Designing a minibinder against an ABM domain-containing protein

The target is an ABM domain-containing protein from Anaerolineae.

Target sequence: MIVGTMDPRNATTREDRLMIVVQGDFTIKPGKRDEAIAAMTKVAKATQQEAGCIRYNFYADLEDPNRFIVYEEWESQAHLDAHLASDNPPPHMVEFRKANENIRESADVHFMTAERIQR

Starting binder sequence: MKKKKVSELSPEEREELFKLIMRQVNAVGVFGPPDSENVEKSFENFVEELKEEYELAEEIIKEVKKNAKKLKMEKEQEKMLKKFLKILKKVYKR

Every structure and change in binding described here is a computed prediction, not a measurement.

1. What does the binder mutation G32E do? Predicted binding is greatly reduced. In the parent sequence, loop residue G32 just grazes target R104, S106 and A107, and with glutamate there the binder cannot be placed reliably. A long, charged side chain may be hard to accommodate at this spot.

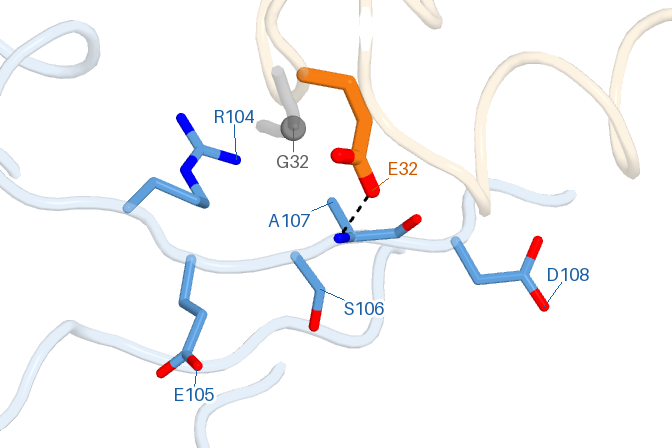
G32E beside target R104 to D108, with the old residue in gray, the new one in orange and the target's residues in blue. The close-ups each come from a single predicted structure, whose polar contacts are dashed; the text goes by what most predictions agree on, which may be fewer bonds.

2. How do A27D, L71F and K72R fare together? They are computed to be strongly unfavorable, with no dependable binding arrangement. A27, on the binder's first helix, rests against target L84, V109 and F111, while binder L71 and K72 lie near target D87. Burying a charge among hydrophobic residues is a plausible cause, though this variant does not isolate it.

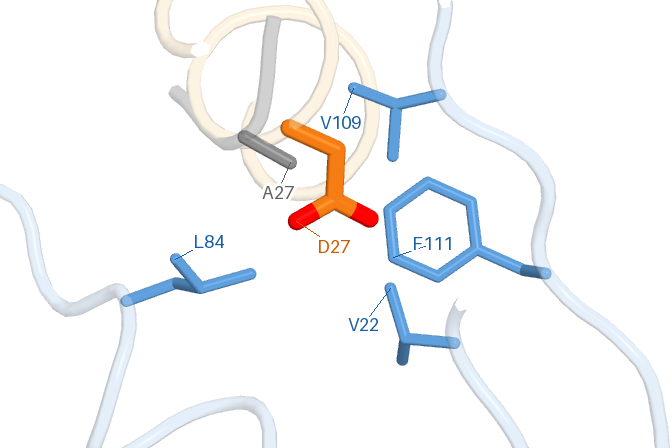
A27D laid onto the parent's pose, with target V22, L84, V109 and F111.

3. What about K72F alone? It is expected to hurt. The binder's loop lysine brushes target S86 and D87, and the variant's placement is uncertain. An aromatic ring probably suits these polar neighbors less well than a positive charge.

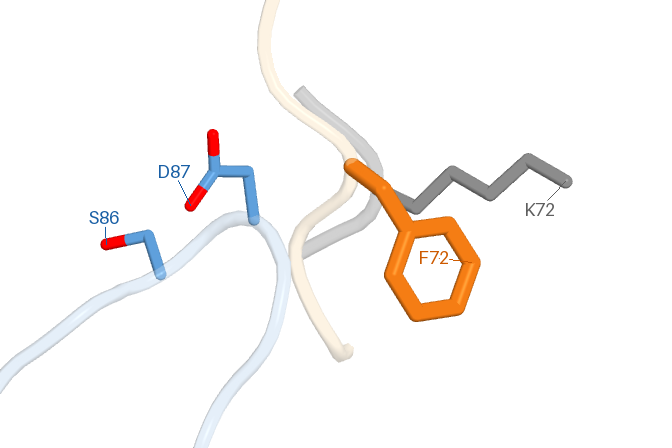
K72F with target S86 and D87.

4. What happens with R23M, V28E and E76K? Predicted binding is reduced, and no clear binding mode emerges. In the parent sequence, R23 forms a salt bridge with target D81 and lies against target Q77 and F111, V28 contacts target V109, and E76 sits near the similarly charged target E101. Methionine cannot keep the salt bridge, but the mutations' effects cannot be separated here.

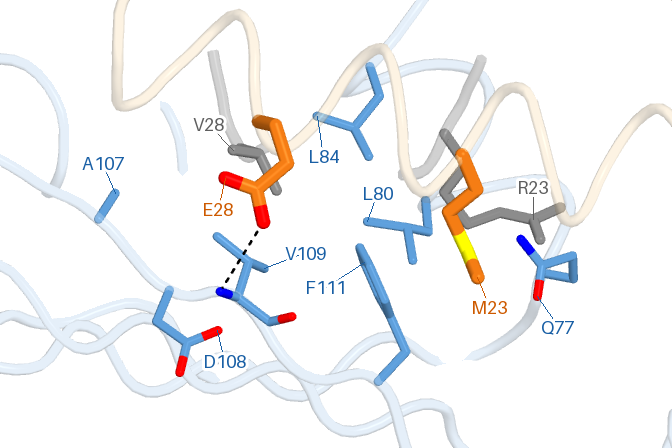
R23M and V28E with target Q77, L80, L84, A107 to V109 and F111.

5. How does the binder respond to A27L, V28P and F31Q? The combination is expected to hurt badly, leaving no trustworthy model of the complex. Binder F31 normally nestles among target F26, F58, V70 and F96, while binder A27 and V28 meet target V109. Glutamine's polarity, leucine's bulk and proline's tendency to break helices could each contribute.

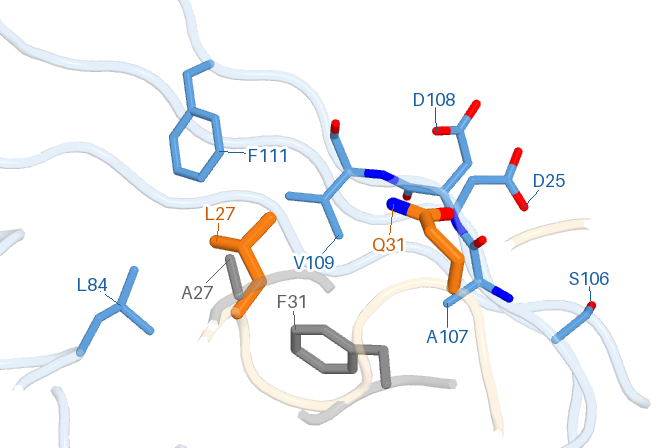
F31Q and A27L laid onto the parent's pose, with target D25, L84, S106 to V109 and F111.

6. What comes of E15L, A27Y and N45E? Predicted binding drops sharply, and the binder's position becomes unclear. Binder E15 and N45 have no consistent partners on the target, so suspicion falls on A27Y. Tyrosine may be too large for the space alanine occupies against target L84, V109 and F111.

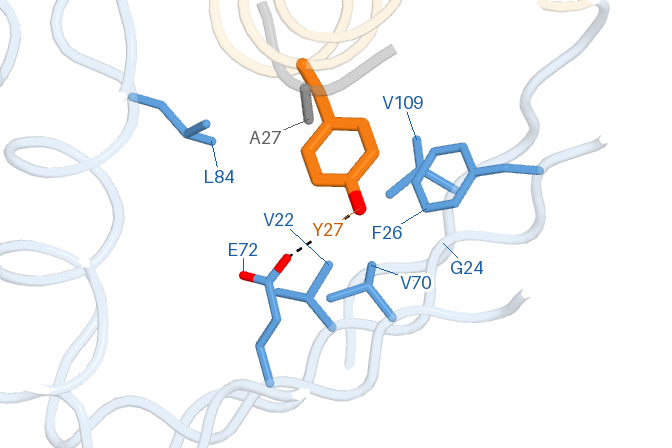
A27Y with target V22, G24, F26, V70, E72, L84 and V109.

7. What is the effect of K19R, G32F and E55P? This variant is computed to be unfavorable. Binder position 19 still only skims target D81, and position 55 stays out of contact. F32 lies along target R104 to A107, but the binder shifts, separating its V28, V30 and F31 from target V109, R97 and V70, respectively. The ring may gain its contacts at its neighbors' expense.

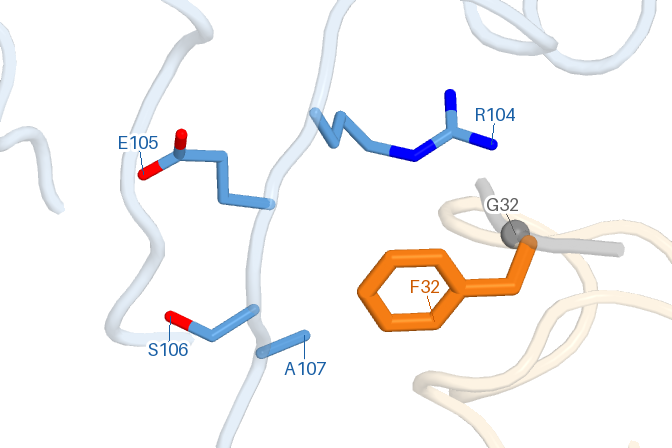
G32F with target R104 to A107, the parent binder laid onto the new pose.

8. How does G32W do by itself? Predicted binding is much reduced. Glycine's light contact with target R104, S106 and A107 gives way to a complex that cannot be modelled with confidence. Tryptophan probably needs more room than this loop position offers.

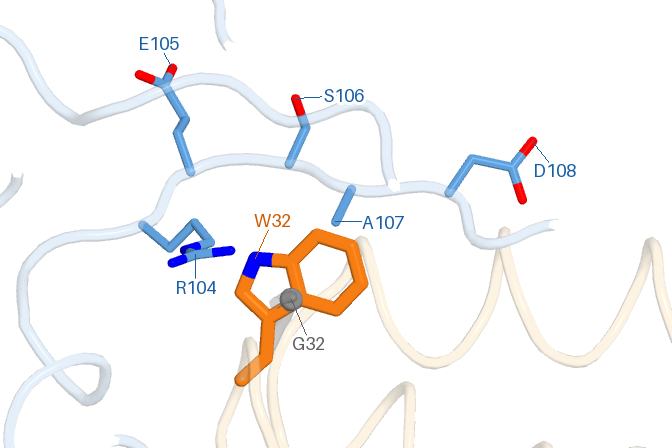
G32W with target R104 to D108.

9. What does S42R change? It is expected to hurt, so the starting design remains the parent sequence. S42, on the binder's second helix, sits against target D108 and hydrogen-bonds to it. Although arginine could pair with that acid, the variant finds no convincing placement, suggesting that the spacing suits a short side chain.

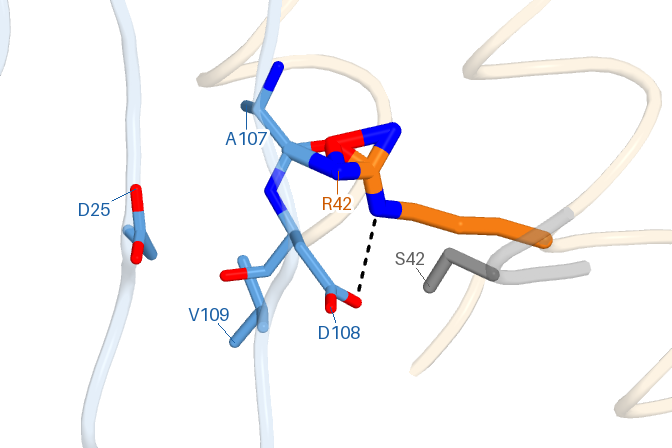
S42R with target D25, A107, D108 and V109.

10. What follows from V28E, P33S and E49D? Predicted binding is improved, and this variant becomes the parent sequence. Binder E28 keeps valine's contact with target V109 and adds a hydrogen bond to its backbone, despite lying against the negatively charged target D108. Binder S33 touches target R104 and E105 more lightly than proline, and position 49 remains out of contact. Elsewhere, binder G32 gains a backbone hydrogen bond to target R104, and target R97 trades contact with binder V30 for a salt bridge with binder E74. The new bonds may explain the gain, but no single mutation can take the credit.

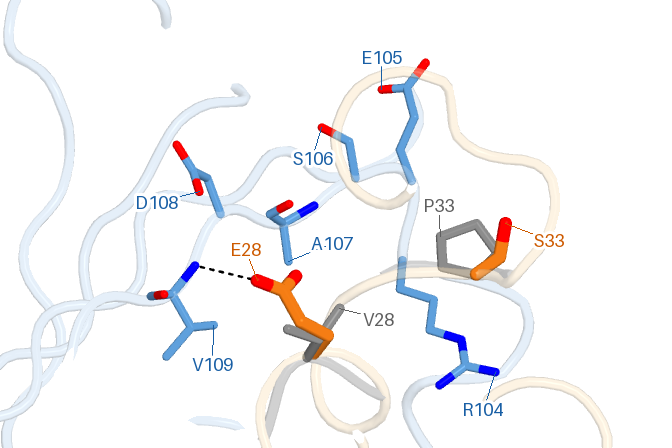
V28E and P33S with target R104 to V109.

11. How does M73K affect the new parent sequence? It is computed to be unfavorable. The binder's loop methionine grazes target S86, whereas lysine makes no lasting contact. Binder A27 picks up contact with target L84, but the salt bridge from binder E74 to target R97 disappears, which may account for the decline.

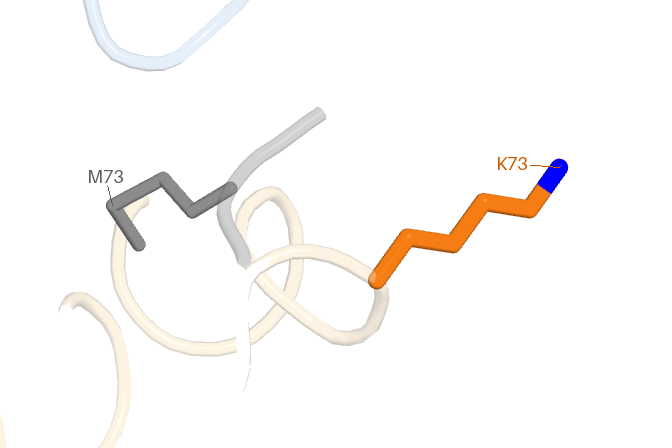
M73K, with the parent binder laid onto the new pose and no target residue close enough to draw.

12. What does K72F do in this background? Predicted binding is again reduced. Phenylalanine keeps lysine's faint contact with target S86 but not with D87, and binder E74 loses its salt bridge to target R97. Changes in this loop seem able to disturb neighboring interactions.

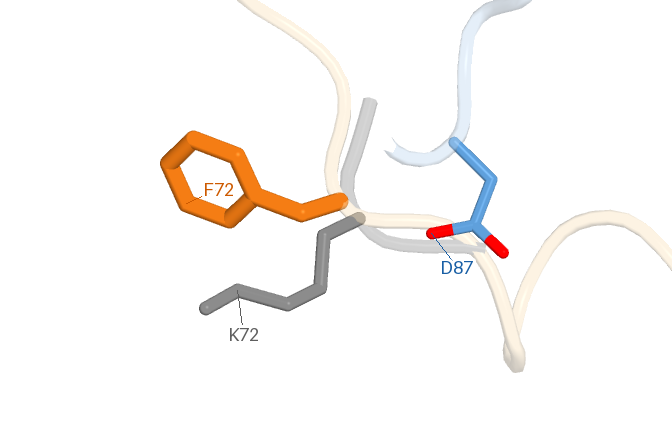
K72F with target D87.

13. What about Q24A, on the first helix? The mutation is expected to hurt. Glutamine hydrogen-bonds to the backbone of target V109 and leans on target F111, and alanine does neither. Binder S42 also loses its hydrogen bond to target D108. Both the reach and the polar tip of glutamine appear useful.

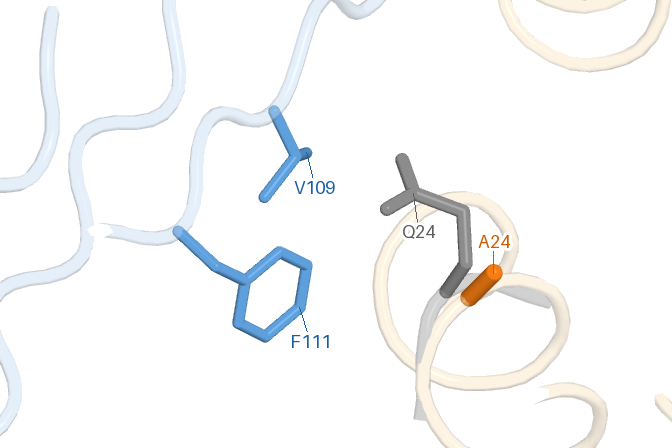
Q24A with target V109 and F111.

14. How does G32V fare? Predicted binding is greatly improved, making this the new parent sequence. Valine gives up glycine's backbone hydrogen bond to target R104 and settles against target S106 and A107. Binder N26 gains a backbone hydrogen bond to target R97, and binder A27 and E28 gain contact with target L84 and A107, respectively. Binder R23, V30 and S36 lose their respective interactions with target L80, N100 and S106. Compact, nonpolar valine apparently fills a space that glutamate and the aromatic rings fit poorly, although those were tried in the earlier parent sequence.

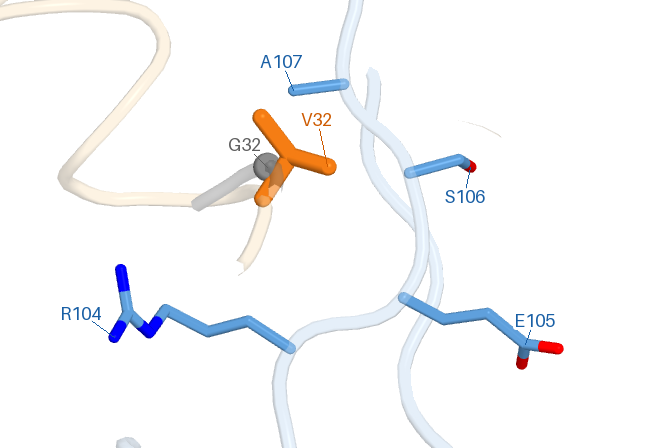
G32V with target R104 to A107.

15. What happens with R23A? It is computed to be highly unfavorable. Alanine still touches target F111 but loses arginine's contact with target Q77 and salt bridge to target D81. Binder N26 and E74 also let go of target R97 and V94, respectively, although binder V30 regains its backbone hydrogen bond to target N100. The long, positive side chain probably anchors the first helix.

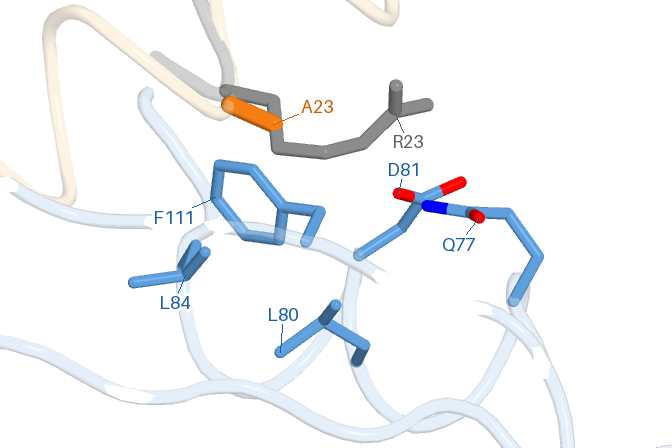
R23A with target Q77, L80, D81, L84 and F111.

16. What do E28A, N38S and M73W do together? Predicted binding falls steeply, and the binder has no well-defined position. In the parent sequence, E28 lies along target A107 to V109, N38 meets target S106, and M73 meets target S86. Losing E28's hydrogen bond to the target backbone could matter, but so could either loop mutation.

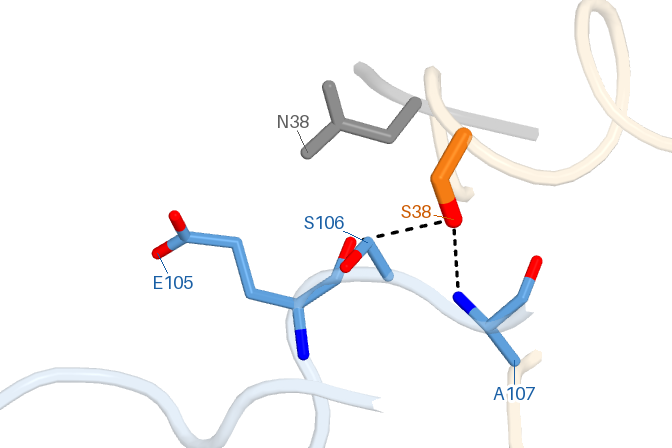
N38S with target E105, S106 and A107.

17. How do L20K, K66E and K70N turn out? Predicted binding is essentially unchanged, and the parent sequence is kept. None of these binder helix positions engages the target consistently before or after, which probably explains the tolerance. Binder N26 loses its backbone hydrogen bond to target R97 at little apparent cost.

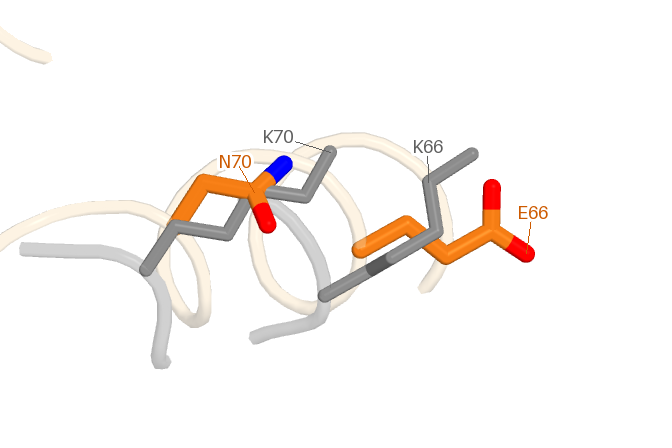
K70N and K66E, with no target residue close enough to draw.

The best design overall is variant 14, which carries V28E, G32V, P33S and E49D. Its predicted binding is much improved over the start, and its interface is modelled with confidence.

Final binder sequence: MKKKKVSELSPEEREELFKLIMRQVNAEGVFVSPDSENVEKSFENFVEDLKEEYELAEEIIKEVKKNAKKLKMEKEQEKMLKKFLKILKKVYKR

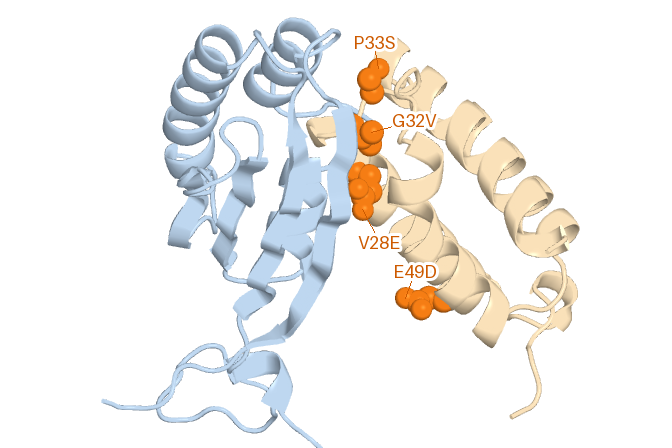
The whole final complex, with the target in pale blue, the binder in pale orange and side chains that differ from the start as orange spheres.

What does this target want from a binder? The predictions favor a first helix that combines polar anchors with hydrophobic contacts. On the polar side, that means a long, positive residue at binder position 23 to reach target D81, and glutamine at 24 to hydrogen-bond to the backbone of target V109. Binder E28 bonds to that backbone too, though its benefit is never isolated. On the hydrophobic side, the best model has the binder's small A27 against target L84, V109 and F111, its V30 against target M93 and F96, and its aromatic F31 among target F26, F58, V70 and F96.

Beyond that helix, the clearest predicted gain comes from compact, nonpolar valine at binder position 32, against target S106 and A107. The predictions also favor keeping the binder's short, polar S42 and its loop residues K72 and M73. They argue against glutamate or large rings at 32, against trimming 23 or 24 to alanine and, less directly, against charge or bulk at 27. Binder positions 20, 66 and 70, which make no sustained contact with the target, appear to tolerate changes in charge.